# Substitutions in a minibinder against an ABC transporter ATPase

The target is an ABC transporter ATPase from Lewinellaceae, possibly a single domain of it.

Target sequence: MSSSLNQLVSESRIWIYGAERALTSEETTYIKTKLQEFVSNWVSHRRELKAAADILHNRFIVIAVDETQAEASGCSIDGSVHFLQGLGAEMGIDFFNRMRFSYRDAQGDIHTVSREEFKELYRSGKLENDSIVFDPLVKELGELRQIFERPLEDSWHSRMV

Starting binder: MTEKEKIEKLLPEMDDMFKDMYKNIVKDYKERKAKADKNADEIFRKDLRLLKDVMDQMKLPFR

The two are predicted to dock like this:
């Protein structure tokens, strides 16, 4: 039985895949179902991985593995990528465009924009140094819990504006 | 090889975003040196490590 993200240790290894837009409740529910199916069957060298997956903010797929018992192999990681490629093709959603950047506006609503839009938002003052941005490059579950959302000025995003 | 040299060797293979980030880092360093900011070298070193880490993390879709 797969575990929720809440039950994995902070040192768990993670991968984050962002959609280019907010997904509907129906899309999110379908993705959660497919993610649970995937992680419940996910193995490395014929051993079950202690894994969990979720979709956050109707946008960000997170896959996590507690590697203290079995480590994700290259083949296992390739399997997760192939699964997400297939899911994306089925749904018409691109989970692999890393040139999309997400932030909260003044009302707290999340937007996902191109690099050029992100720079223009900063130039025009709509995105400020203390504006919240999302960092999909965090490596461990503890970082997801602590710094997935952080001020622009504290994030690597500040170097691209 | 310095971190700067490692980054410069990799940049031609990478998205233009990284070239722009690198240019911004170098520009900031030159401005700090021109103003005799005593933290210029430390900030530059930190910025290069950050850039390299982002480049490494972003490579997953390119393999």
């Amino acid at each position: 039985m797969s575990s929720s993200l809440n039950q994995l240790v902070s040192e768990s290894r993670i991968w984050i895949y962002g959609a280019e837009r907010a997904l509907t409740s129906e899309e999110t529910t379908y993705i959660k179902t497919k993610l649970q199916e995937f992680v419940s069957n996910w193995v490395s060298h014929r051993r079950e991985l202690k894994a969990a997956a979720d979709i956050l903010h109707n946008r960000f797929i997170v896959i996590a593995v507690d590697e203290t018992q079995a480590e994700a192999s290259g083949c296992s990681i390739d399997g997760s990528v192939h699964f997400l490629q297939g899911l994306g093709a089925e749904m018409g959603i691109d989970f692999f465009n890393r040139m999309r950047f997400s932030y909260r506006d003044a009302q707290g609503d999340i937007h996902t924009v191109s690099r050029e839009e992100f720079k223009e938002l900063y130039r025009s003052g709509k995105l400020e140094n203390d504006s919240i941005v999302f960092d999909p490059l965090v490596k461990e579950l503890g970082e997801l819990r602590q710094i997935f959302e952080r001020p622009l000025e504290d994030s690597w995003h500040s170097r691209m504006v | 090889m310095t971190e700067k040299e490692k980054i410069e060797k990799l940049l031609p293979e990478m998205d233009d975003m990284f070239k722009d980030m690198y240019k911004n880092i170098v520009k900031d360093y030159k401005e700090r040196k021109a103003k005799a900011d005593k933290n210029a070298d430390e900030i530059f070193r930190k910025d290069l490590r950050l850039l390299k880490d982002v480049m490494d993390q972003m490579k997953l879709p390119f393999r």

All structures and effects on binding described here come from computational prediction, not from measurement.

## 1. D47P and Q57M

In the binder's second helix, Asp47 forms a salt bridge with the target's Arg159, while Gln57 lies against target Leu137 and Lys139 and makes a backbone hydrogen bond to Arg98. What do D47P and Q57M do?

The variant is predicted to bind far worse and cannot be placed reliably on the target. Proline removes the charge and may disrupt the helix, though the two substitutions are not tested separately here.

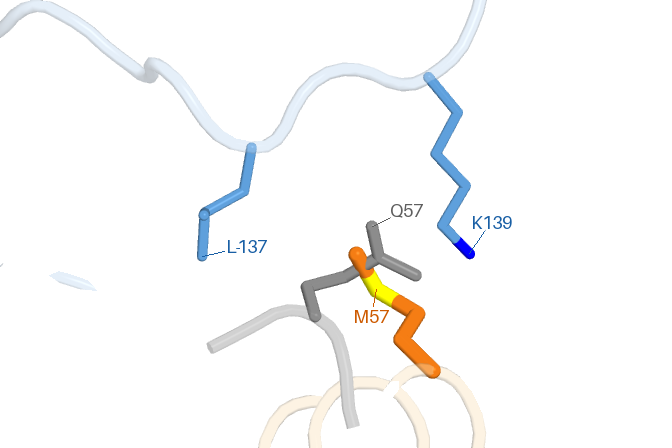
Q57M overlaid on the earlier pose, with the old side chain gray, the new one orange, and target Leu137 and Lys139 blue. Throughout, dashed lines are the polar contacts of just the one model drawn; some don't hold up in repeat predictions, and the text doesn't count them.

## 2. D47M

What if Asp47, the partner of target Arg159, is changed alone to helix-friendly methionine?

Predicted affinity falls sharply, again without a dependable pose, and the starting design stays. Since methionine suits a helix, the lost salt bridge is a likely cause in both variants.

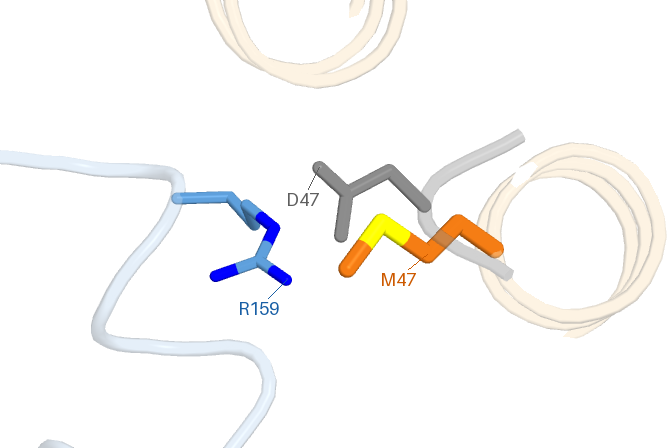
D47M beside the target's Arg159.

## 3. M17L and L60R

Met17, in the binder's first helix, contacts the target's Met99, Phe101, Arg115 and Met160. Leu60, in the second, only grazes target Arg98. How do M17L and L60R fare?

They come out far ahead in the prediction, giving the best design so far. Leu17 keeps those contacts except Phe101, and Arg60 makes a backbone hydrogen bond to Arg98. Elsewhere, binder Lys6 pairs with target Asp94, and binder Leu10 reaches target Asn97 and Met99. The broader interface may explain the gain, but neither substitution can be credited alone.

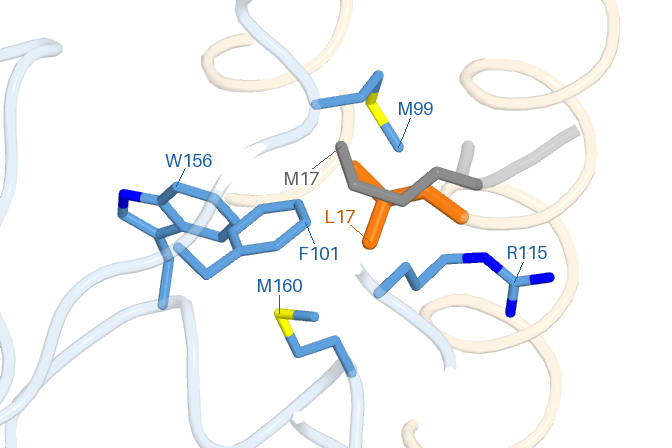
M17L among the target's Met99, Phe101, Arg115, Trp156 and Met160.

## 4. D16G and M58L

Binder Asp16 brushes target Arg115, while binder Met58 rests on target Arg98 and Trp156. What follows from D16G and M58L?

The pair is predicted to be neutral and is not kept. Gly16 remains marginal, and Leu58 loses Trp156 but retains the contact and backbone hydrogen bond with Arg98. A similarly sized hydrophobic residue seems acceptable at 58.

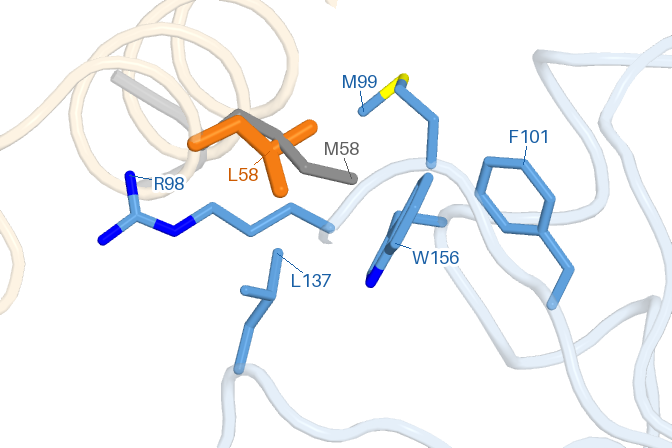
M58L with the target's Arg98, Met99, Phe101, Leu137 and Trp156.

## 5. L50A and Q57Y

Binder Leu50 sits against target Trp156, and binder Gln57 against target Leu137 and Lys139. Do L50A and Q57Y change the prediction?

Predicted affinity stays about level, so neither is adopted. Ala50 hardly reaches Trp156, while Tyr57 meets target Arg98, Pro136 and Leu137, with a backbone hydrogen bond to Arg98. Gains and losses may cancel, or both changes may matter little.

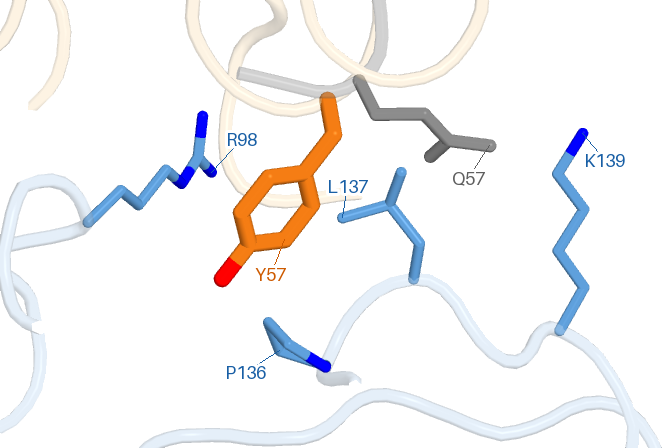
Q57Y near the target's Arg98, Pro136, Leu137 and Lys139.

## 6. M58W and R60Y

Binder Met58 and Arg60 both make backbone hydrogen bonds to target Arg98, and Met58 also touches target Trp156. What happens when both become aromatic?

The variant is predicted to bind worse and is set aside. Trp58 adds target Met99, Phe101 and Leu137, and Tyr60 hydrogen-bonds to target Arg13, but binder Lys6 and Leu10 lose the contacts gained in variant 3. Extra bulk here may come at the first helix's expense.

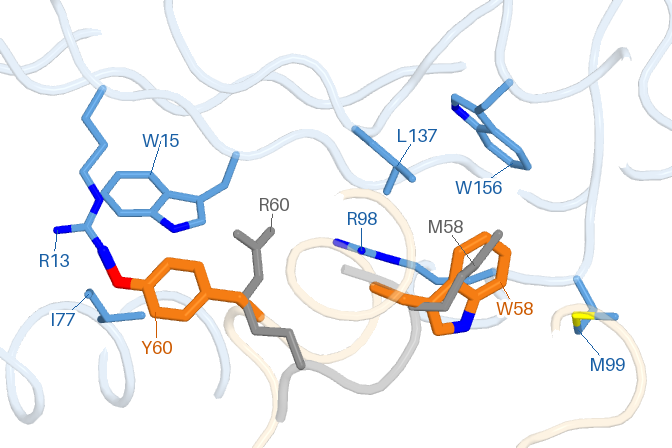
M58W and R60Y with target residues including Arg13, Arg98, Met99, Leu137 and Trp156.

## 7. E3R and L50M

Binder Glu3 lies just within reach of target Gln85, and binder Leu50 contacts target Trp156. What is the effect of E3R with L50M?

Predicted affinity rises, making this the best design so far. Met50 spans target Trp156 and Arg159, while Arg3 only skims target Val81 and Gln85. Binder Arg60 gains a hydrogen bond to the backbone of target Ile14, despite approaching the like-charged Arg13. Methionine's reach may help, but its share is not isolated.

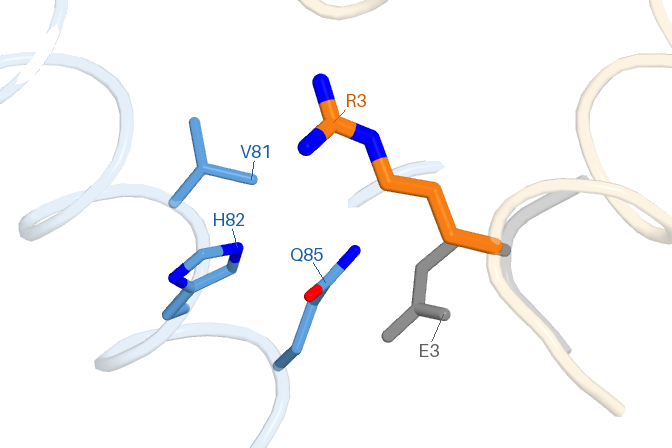
E3R near the target's Val81, His82 and Gln85.

## 8. D28T and M58S

Binder Asp28 forms a salt bridge with target Arg159, and binder Met58 now lies against target Arg98 and Leu137. How do D28T and M58S compare?

They come out far behind in the prediction and are dropped. Thr28 has no consistent contact, Ser58 scarcely meets Arg98, and the binder shifts position. Losing the charge pair, the hydrophobic packing or both could be responsible.

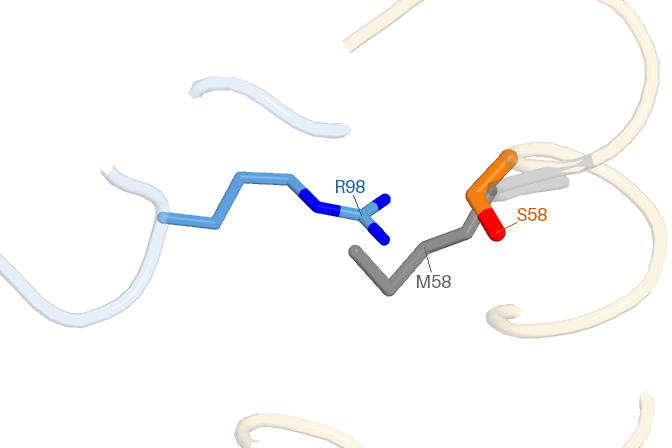
M58S beside target Arg98, with the old binder overlaid on the new pose.

## 9. E13V and Q57D

Binder Glu13 contacts target Met99. Binder Gln57 touches target Leu137 and Lys139, with a backbone hydrogen bond to Arg98. What do E13V and Q57D bring?

The pair is predicted to be strongly deleterious and is discarded. Val13 still meets Met99. Asp57 forms a salt bridge with Lys139 but loses the Arg98 bond, and binder Asp53 loses its own bridge to Lys139. The new charge pair may merely displace an existing one.

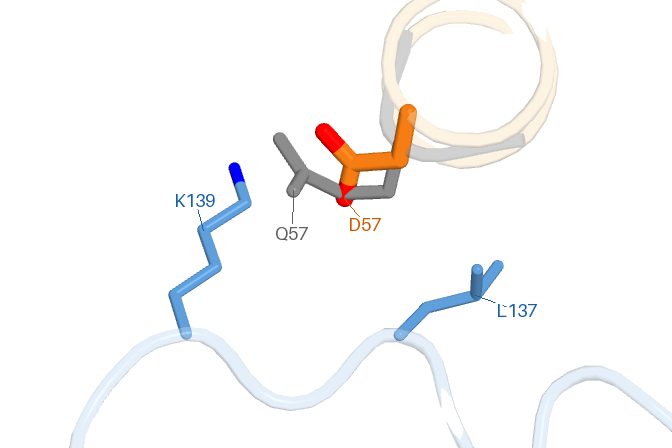
Q57D with the target's Leu137 and Lys139.

## 10. L17K

Binder Leu17 sits among the target's Met99, Arg115 and Met160. What does lysine do there?

L17K is predicted to bind much worse, with no reliable placement, so leucine stays. A positive charge is probably costly between methionines and beside an arginine, where nonpolar leucine and methionine both fit.

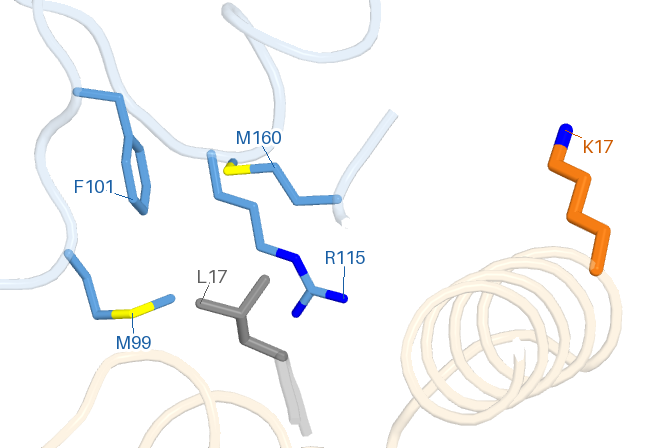
L17K overlaid on the earlier pose, with target Met99, Phe101, Arg115 and Met160.

## 11. D28E and D53W

Binder Asp28 and Asp53 form salt bridges with target Arg159 and Lys139, respectively. Where do D28E and D53W leave the design?

It comes out behind in the prediction, and both aspartates stay. Glu28 makes only glancing contact with Arg159, and Trp53 trades its predecessor's bridge for contact with target Leu137. Either lost bridge could matter, and keeping a charge evidently need not preserve its pairing.

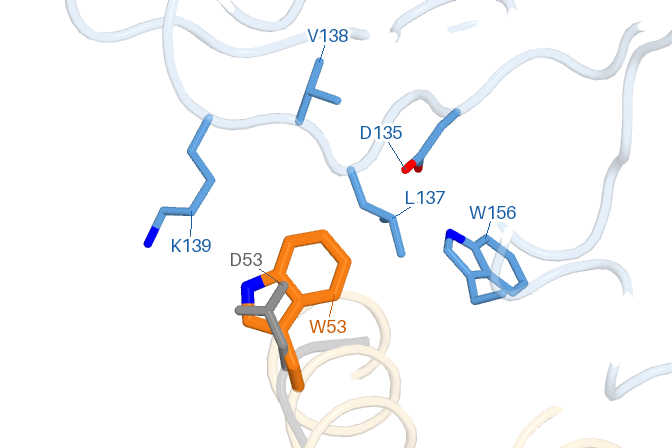
D53W near the target's Asp135, Leu137, Val138, Lys139 and Trp156.

## 12. E13L and M50V

Binder Glu13 rests on target Met99, and binder Met50 on target Trp156 and Arg159. What results from E13L and M50V?

Predicted binding is essentially unchanged, and the variant is not carried forward. Leu13 keeps Met99, while Val50 largely withdraws from Trp156. Binder Met58 picks up that tryptophan, perhaps compensating. As in variant 5, a smaller nonpolar residue at 50 appears tolerable.

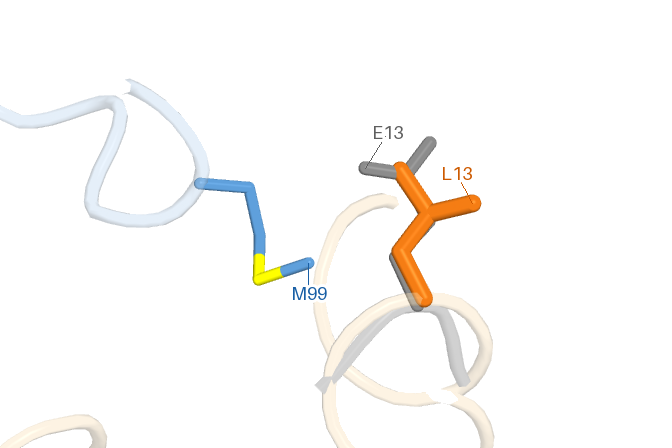
E13L beside the target's Met99.

## 13. P61M and F62E

Near the binder's C-terminus, Pro61 and Phe62 both lean on target Arg98. How does the design respond to P61M and F62E?

Predicted affinity drops steeply, so neither is kept. Met61 only brushes target Ile16, Tyr17 and Phe96, and Glu62 touches Arg98 without forming a salt bridge. Binder Lys6 and Asp16 also lose their bridges. The original rings may help seat the binder as a whole.

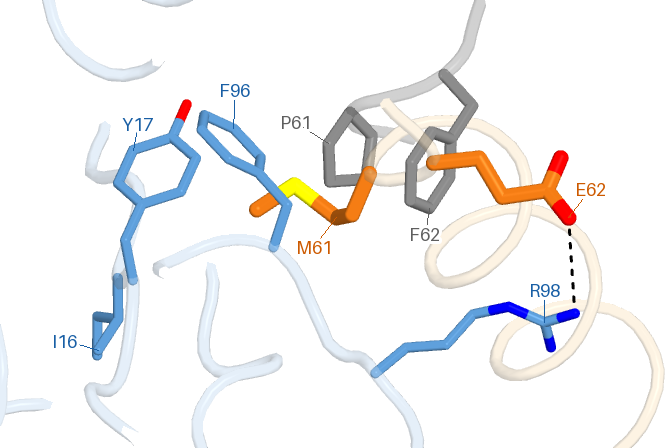
P61M and F62E with the target's Ile16, Tyr17, Phe96 and Arg98.

## 14. M50E

Binder Met50 touches both Trp156 and the positively charged Arg159 of the target. What does glutamate do in its place?

M50E is predicted to be highly deleterious, yields no trustworthy pose and is rejected. Designs with leucine, alanine, methionine or valine here all hold up, suggesting that burying a charge against Trp156 costs more than Arg159 can repay.

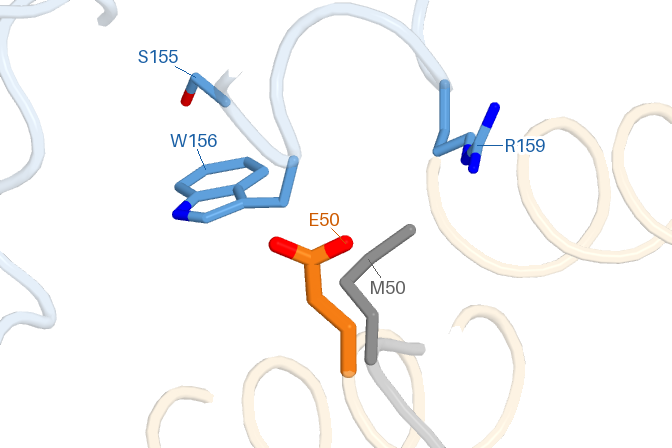
M50E near the target's Ser155, Trp156 and Arg159.

## 15. D16E

In the best design so far, binder Asp16 forms a salt bridge with target Arg115. What does lengthening it to glutamate do?

D16E is predicted to bind better and becomes the best design so far. Glu16 only grazes Arg115, so the local contacts do not explain the gain. Small adjustments elsewhere may contribute: binder Arg3 meets target Val81, binder Met58 meets target Trp156, and binder Asn24 hydrogen-bonds to the backbone of target Val161.

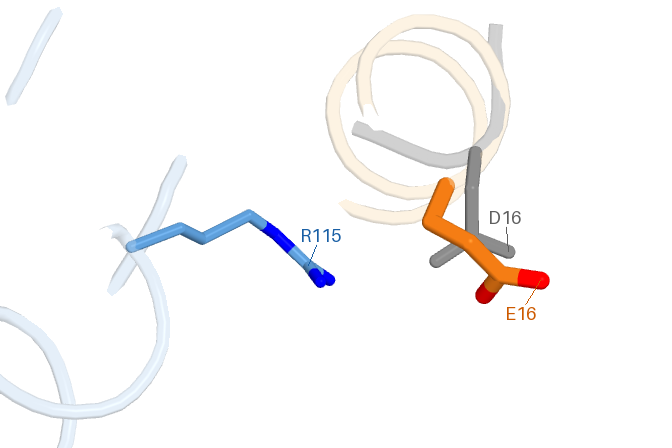
D16E beside the target's Arg115.

## 16. E16D and P61I

Binder Glu16 lightly touches target Arg115, and binder Pro61 nestles against target Tyr17, Phe96 and Arg98. What comes of E16D with P61I?

Predicted affinity falls, and the variant is dropped. Asp16 makes a backbone hydrogen bond to Arg115, and Ile61 keeps proline's partners, while binder Arg3 loses target Asp78 and Val81. Undoing D16E plausibly contributes, leaving isoleucine's effect uncertain.

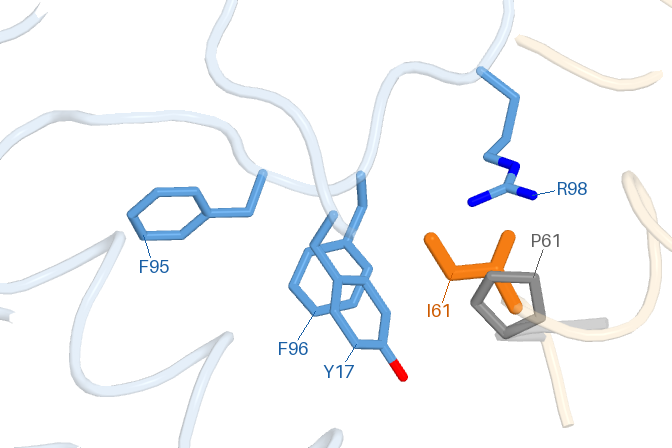
P61I with the target's Tyr17, Phe95, Phe96 and Arg98.

## The final design and what the predictions favor

Variant 15 is the best overall. It carries E3R, D16E, M17L, L50M and L60R, and is predicted to bind far better than the start, with a confidently modelled interface.

Final binder: MTRKEKIEKLLPEMDELFKDMYKNIVKDYKERKAKADKNADEIFRKDLRMLKDVMDQMKRPFR

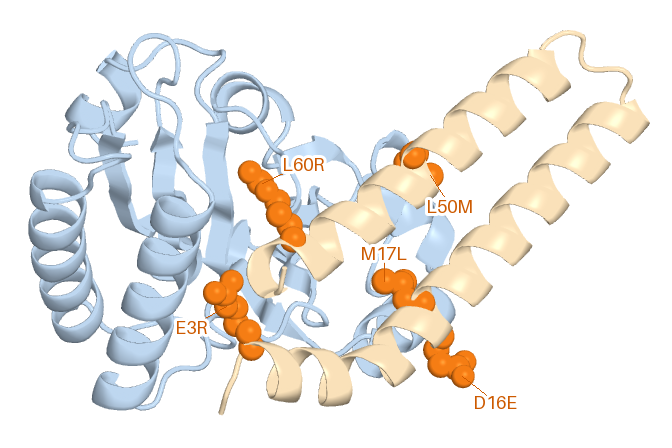
The final complex, with the target pale blue, the binder pale orange and the changed side chains as orange spheres.

The predictions favor a nonpolar center, with binder Leu17, Met21, Met50, Val54 and Met58 covering the target's Met99, Leu137, Trp156 and Met160. Position 50 appears flexible in size, while 58 seems best suited to methionine or leucine. Nearby, binder Pro61 and Phe62 cover target Phe96 and Arg98, and binder Arg60 bonds to the backbone of target Ile14.

Around this center, they favor complementary charges. Binder Asp47 has the clearest support and shares target Arg159 with binder Asp28. Binder Asp20 faces target Arg115 and Lys119, while binder Arg3 and Lys6 face target Asp78 and Asp94. At binder position 16, glutamate is preferred to aspartate.

The predictions argue most directly against lysine at 17, glutamate at 50 and removing the acid at 47. Paired substitutions also caution against serine or tryptophan at 58, aspartate at 57, and replacing the binder's Asp28, Asp53, Pro61 or Phe62.